Scientist: The target is a WbuC-family cupin fold metalloprotein from unclassified Gammaproteobacteria: MNALLNHYLKSLLMKIKQETPEVYYITDHYALLKKNNFDQLVNLAFKSKRKRARYCAHQNKESDLHDMFEVFTNQTYMHPLKQKHKNYSFHIIQGCVDVYLFSDEGDLINIISLGDFESGKAFYFMPPKNTYRMLVTKTEFVLYHEATIGPFQKEDTLFAPWAPTETDMDGIKVFFSQLKEQVEKITAV
The starting design is a 63-residue minibinder: MSEAELEALIAQLNAFLVEEFGSDDDDDGDGLTPAQRRWFRDIRDDFRRFVRRELRKERRRRR

Co-folded model of the target and the binder:
Amino acid sequence: MNALLNHYLKSLLMKIKQETPEVYYITDHYALLKKNNFDQLVNLAFKSKRKRARYCAHQNKESDLHDMFEVFTNQTYMHPLKQKHKNYSFHIIQGCVDVYLFSDEGDLINIISLGDFESGKAFYFMPPKNTYRMLVTKTEFVLYHEATIGPFQKEDTLFAPWAPTETDMDGIKVFFSQLKEQVEKITAV
Amino acid sequence: MSEAELEALIAQLNAFLVEEFGSDDDDDGDGLTPAQRRWFRDIRDDFRRFVRRELRKERRRRR
């Protein structure tokens, strides 16, 4: 391979380690992301079975800072969840996403519309603690930055018992059908 | 560098991208989604700009 091409490719490709089909850890000496790195992440999301992908800038689950870049596509379903002990912050880098907020009983409380800087929508959001949330992608994909405290502990995350799991395709269709009226009430003029 | 030489490098770059990120099970044989096609086009365009910058550096060193 030509030396000029090799030099370009080395500067293009970030060193990553795949932890799961959709989770990648940045293994470079420091994390520095450019547009091509995000374009790669978008590609990984569309290739994945879950239609999502993330880069972790932190070293592992034991890190005291969890700093992540995530892509959801317009095909992604996120099982609604809440965090008991941790705040999460969200910055939208590209695209648009709605954050559905639910009561503990599964009633839709609010929809927070987020978008990238060019969209004119809010581009930063820190949801309230102990509130179920679900991200619903509004563009072909959404790319966002997400930060929280570590270490990761499985028991800090509660998945909503009133919502379908990601593998329950028929349940997901019913869930969104049942939400339609609530969505229309919140988004009514 | 000639335009033929640049296009040969672009072909090598494209072959690398298809091998690294392409899929075997696509229905039309190029193995790319629409998002991947846009991304690879952007990479090829960026590489052209990179080559132009490197050639300008080479000319300045000679002067």
How does it sit?

Colleague: Every structure and outcome here is a model's prediction rather than a laboratory measurement. The binder's first helix lays Leu9, Leu13 and Phe16 along the target's N-terminal stretch, with Phe21 against target Leu13. From its second helix, Ile43, Asp46, Phe47 and Phe50 surround target Tyr8, while Ala35, Gln36 and Trp39 meet the target helix spanning Asp39 to Phe46. This design is our initial template, the best so far, against which each round is judged.

Scientist: If N14D and L55Q were made, would binding suffer?

Colleague: No, it is predicted to hold steady, and the template stays. Neither helical position has a lasting target contact before or after, which may explain the tolerance.

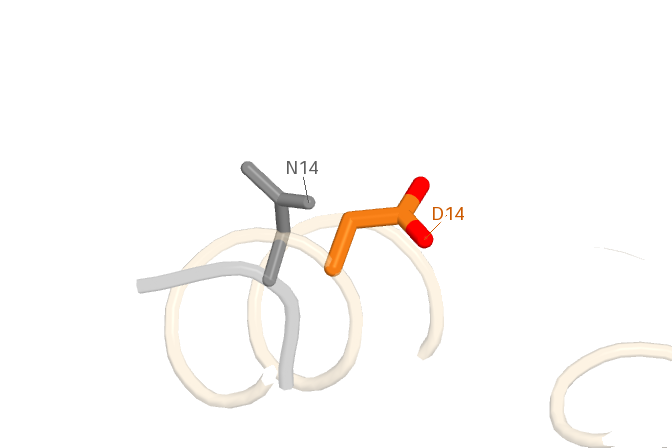
N14D, with no target residue near enough to draw; in close-ups, old side chains are gray, new ones orange and target residues blue. In every panel, a dashed line is a polar contact in that particular model; only those that persist from model to model count as bonds in the text.

Scientist: Is binding preserved in the F47L variant?

Colleague: No, predicted binding is reduced. Binder Phe47 rests against target Leu5 and Tyr8, and with leucine the model cannot place the binder confidently. A smaller aliphatic side chain probably fills that space less well than the ring.

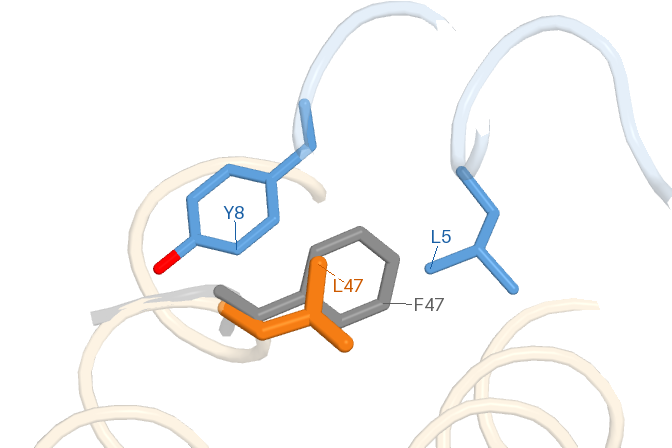
F47L laid onto the template's pose, with target Leu5 and Tyr8.

Scientist: How would L13I with F21R change engagement with the target?

Colleague: They weaken modelled engagement. In the template, binder Leu13 touches target Leu5, and Phe21 meets target Leu13 and hydrogen-bonds with Lys47 through the backbone. The variant has no reliable pose. Either the altered branching or the new charge could disrupt this hydrophobic packing.

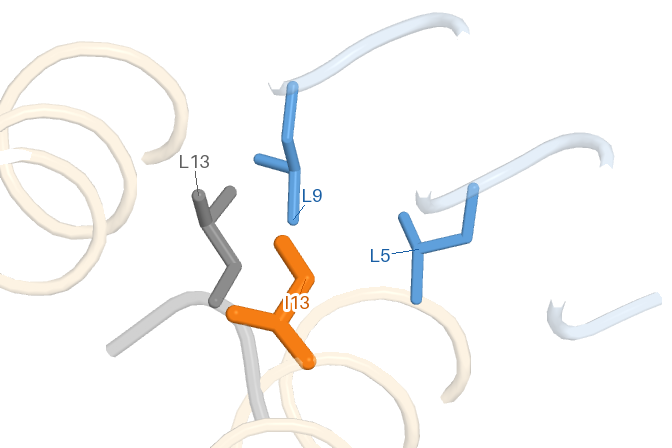
L13I, with target Leu5 and Leu9.

Scientist: Would D46E with F47N hurt the binder's grip?

Colleague: Yes, the predicted grip weakens. Both original residues lean on target Tyr8, with Asp46 also hydrogen-bonding to it, and the variant's placement is uncertain. Polar asparagine seems a poor replacement for a phenyl ring, though the longer glutamate may contribute.

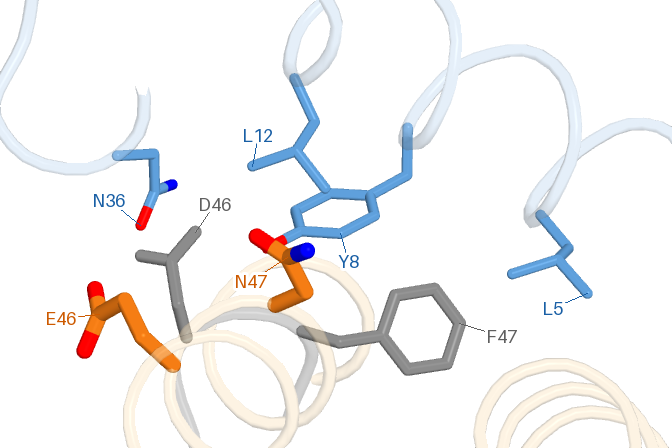
D46E and F47N laid onto the template's pose, with target Leu5, Tyr8, Leu12 and Asn36.

Scientist: Would binding suffer with I43V?

Colleague: No, it is expected to hold steady, so the template stands. Valine is one carbon smaller but keeps isoleucine's packing against target Tyr8 and Leu12, and the backbone hydrogen bond to Tyr8.

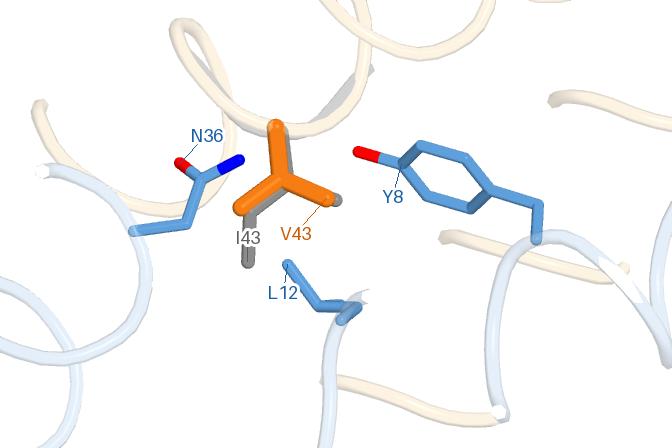
I43V, with target Tyr8, Leu12 and Asn36.

Scientist: Is binding preserved with F21Y?

Colleague: Yes, essentially preserved in the prediction, and the substitution is not kept. Tyrosine only grazes target Leu13 and Lys47, where phenylalanine made definite contacts. Binder Leu13 now reaches target Tyr8, perhaps compensating.

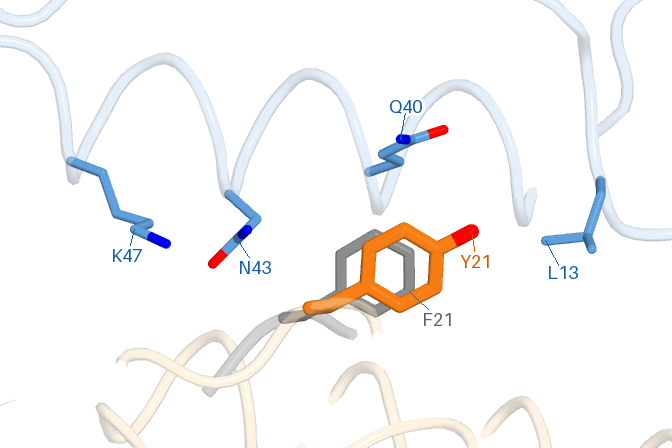
F21Y, with target Leu13, Gln40, Asn43 and Lys47.

Scientist: How would D46F with F47M change engagement?

Colleague: They weaken predicted engagement, and no dependable pose emerges. The pair removes both Asp46's hydrogen bonding group and Phe47's ring beside target Tyr8. Extra hydrophobic bulk next door apparently doesn't make up for that, though the two effects can't be separated.

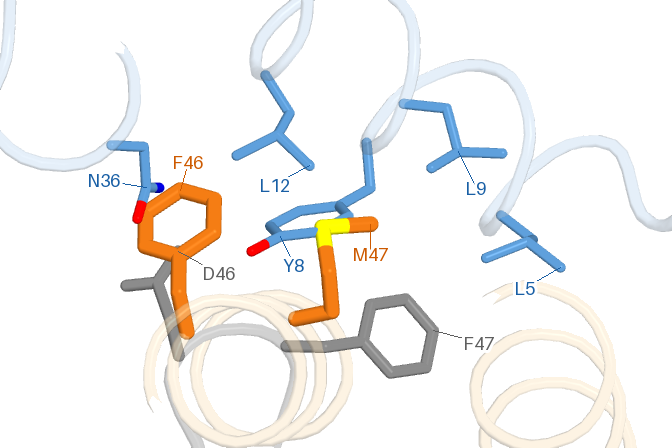
D46F and F47M laid onto the template's pose, with target Leu5, Tyr8, Leu9, Leu12 and Asn36.

Scientist: Would A35V with F50Y hurt the grip?

Colleague: No, the computed grip improves, and this becomes the template. Val35 meets target Phe46 as alanine did, and Tyr50 keeps phenylalanine's contacts with target Leu4, His7 and Tyr8. Valine offers more nonpolar surface and tyrosine a hydroxyl, but the unchanged partners don't reveal which helps.

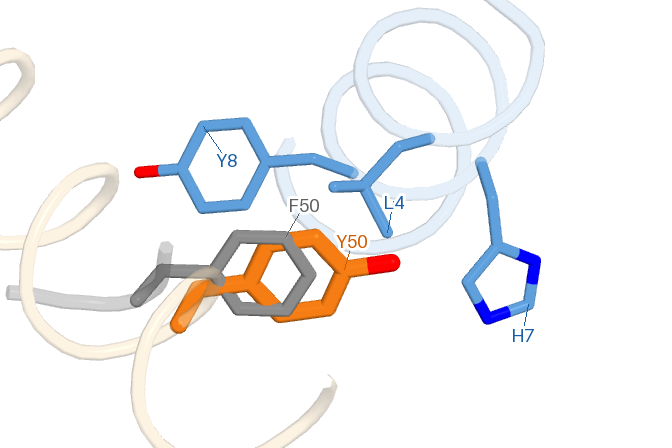
F50Y, with target Leu4, His7 and Tyr8.

Scientist: If V35A and I43V were made, would binding suffer?

Colleague: Yes, predicted binding suffers. Ala35 merely brushes target Phe46, which valine sat against, and Val43 keeps the backbone hydrogen bond to target Tyr8 but loses the packing there and on Leu12. Since I43V alone was neutral earlier, I suspect position 35, or the two truncations together.

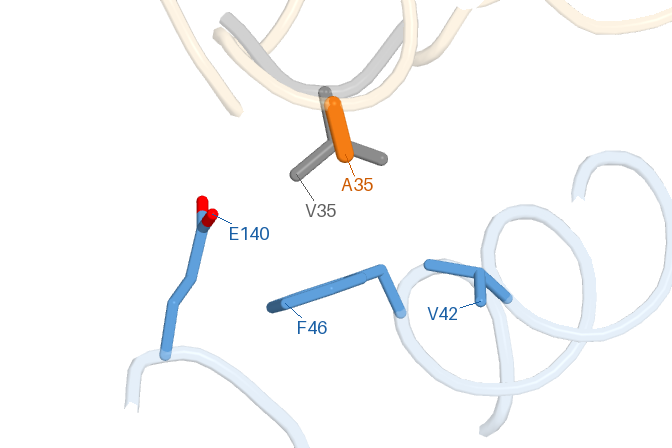
V35A, with target Val42, Phe46 and Glu140.

Scientist: Is binding preserved with D27P?

Colleague: Preserved and improved, the model predicts, so Pro27 enters the template. Neither residue holds a steady target contact at this loop position. Elsewhere, binder Tyr50 trades packing on target His7 for a hydrogen bond, and Phe21 loses its backbone bond to target Lys47. Proline may stiffen the loop, but the contacts don't settle the cause.

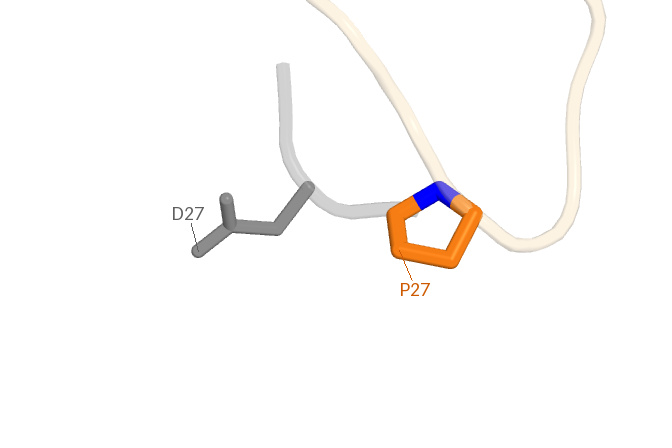
D27P, with the old binder laid onto the new pose and no target residue near enough to draw.

Scientist: How would I10V with I43V change engagement?

Colleague: They weaken it in the model. Position 10, in the first helix, stays out of steady contact, and Val43 retains isoleucine's partners. Binder Gln36 loses its hydrogen bond to target Asn43, but other contacts form, so the interface gives no clear explanation. Trimming both residues might loosen the binder's own packing.

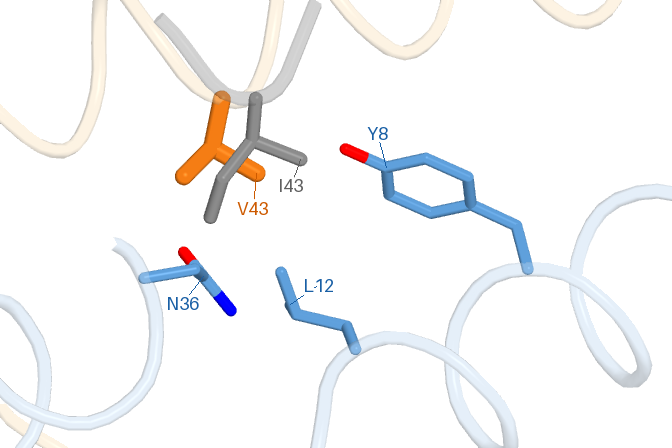
I43V, with target Tyr8, Leu12 and Asn36.

Scientist: Would T33S with I43V hurt the grip?

Colleague: No, the predicted grip improves, and both join the template. In the loop, Ser33 settles against target Phe46, where threonine had no steady contact, while Val43 still meets target Tyr8 and Leu12. Binder Glu20 gains a backbone hydrogen bond with target Lys47, and Phe21 reaches target Gln40 and Asn43, although Gln36 and Trp39 lose hydrogen bonds. The smaller serine may allow a closer approach, but it isn't tested alone.

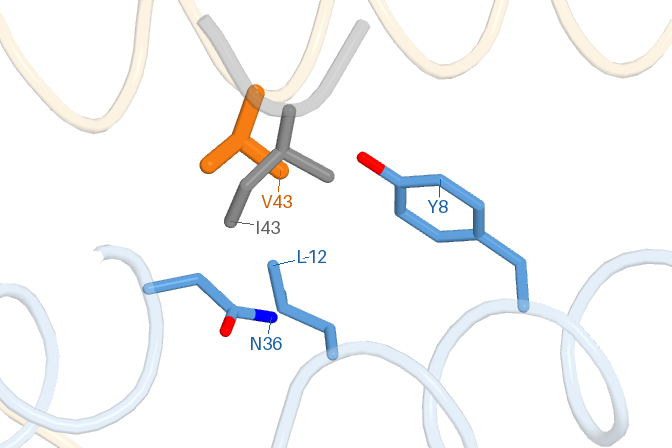
I43V, with target Tyr8, Leu12 and Asn36.

Scientist: Would binding suffer with F21Y and D46R?

Colleague: Yes, predicted binding falls sharply. Arg46 hydrogen-bonds to target Asn36 and abandons Asp46's hold on Tyr8. Binder Val43 also stops packing against Tyr8, while Tyr21 and Trp39 lose target Leu13 and Leu12, respectively. F21Y alone was neutral on an earlier template, so the long, oppositely charged arginine is the likelier cause.

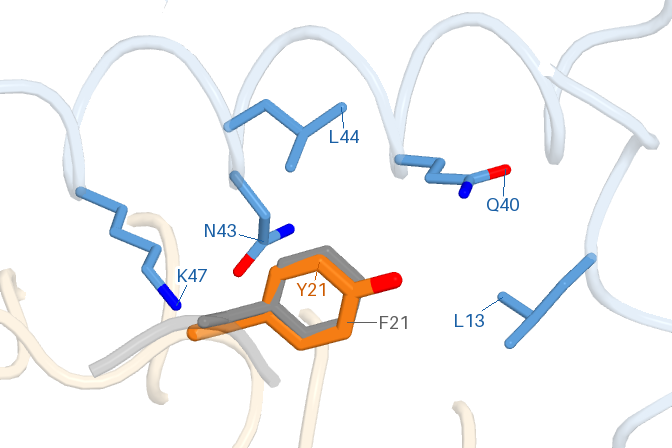
F21Y, with target Leu13, Gln40, Asn43, Leu44 and Lys47.

Scientist: Is binding preserved with G22V?

Colleague: No, modelled binding is reduced. Both residues only skim target Lys47, but binder Asp25 loses its salt bridge with target Lys51, and Trp39 leaves target Leu12. Glycine may allow a loop shape that branched valine resists.

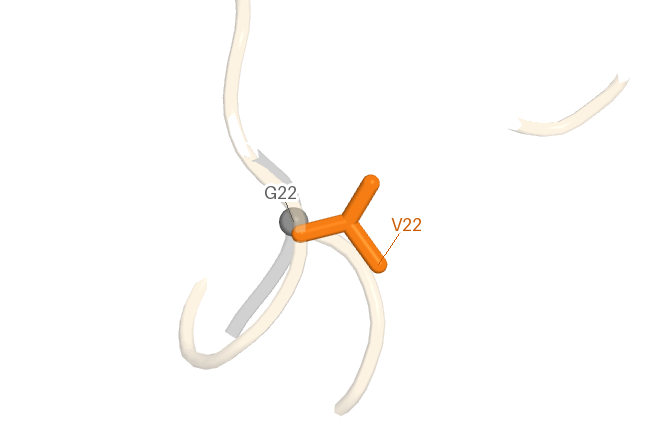
G22V, with no target residue near enough to draw.

Scientist: How would E20R change engagement?

Colleague: It weakens predicted engagement. Glu20, late in the first helix, has a backbone hydrogen bond with target Lys47, which arginine scarcely touches. Binder Asp24 gains a salt bridge to Lys47, but Ser23 leaves that lysine and the Asp25 bridge to target Lys51 disappears. A positive charge near these lysines may push the loop into a less favorable arrangement.

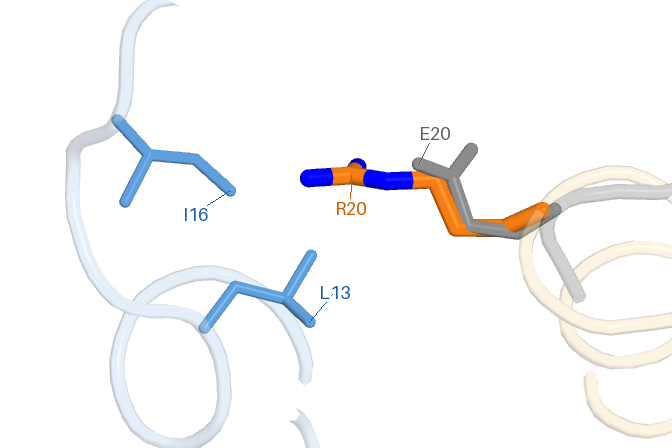
E20R, with target Leu13 and Ile16.

Scientist: Would L55V hurt the grip?

Colleague: No, computed binding holds steady, and the template is unchanged. Neither leucine nor valine keeps contact with the target from this far end of the second helix.

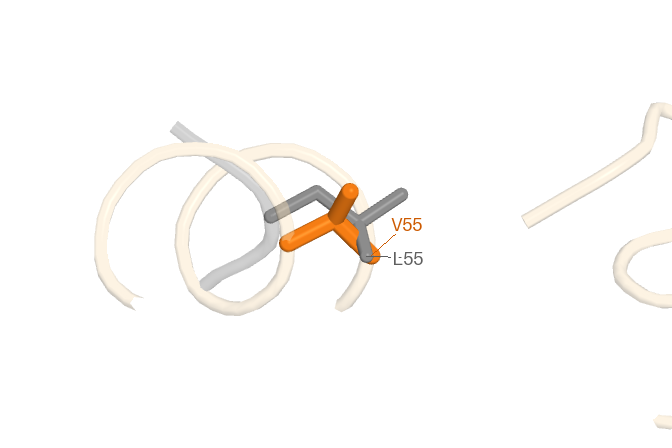
L55V, with no target residue near enough to draw.

Scientist: Which design comes out best overall?

Colleague: The one carrying D27P, T33S, A35V, I43V and F50Y. Its predicted binding is far better than the starting design's, with a confidently modelled interface: MSEAELEALIAQLNAFLVEEFGSDDDPDGDGLSPVQRRWFRDVRDDFRRYVRRELRKERRRRR

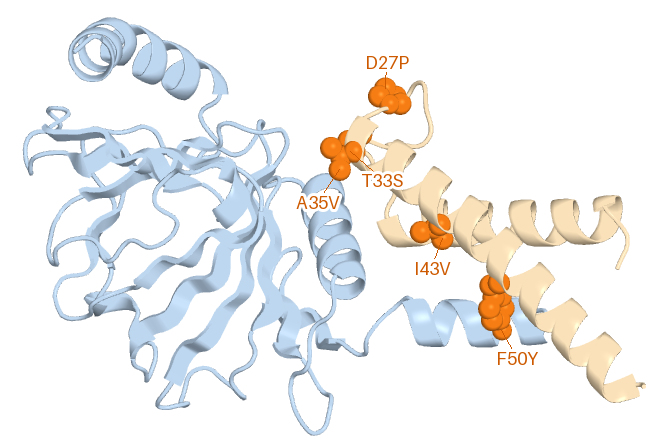
The final complex, with the target pale blue, the binder pale orange and side chains that differ from the start as orange spheres.

Scientist: So what does this target want from a binder?

Colleague: The predictions favor enclosing target Tyr8 and its neighboring leucines, using the binder's phenylalanine at 47, hydrogen-bonding aspartate at 46, a branched hydrophobic residue at 43 and an aromatic at 50. Binder Leu9, Leu13, Phe16, Phe21 and Trp39 extend that packing, although only 13 and 21 were varied.

Around target Phe46, they favor binder Ser33 and Val35, each introduced alongside another substitution, with Arg38 pairing with target Glu140. Near target Lys47 and Lys51, they favor acidic Glu20 and Asp25, with Gly22 and Pro27 shaping the loop. Binder positions 14 and 55 appear tolerant. They argue against removing the ring at 47, putting valine at 22, or placing arginine at 20 and probably at 46.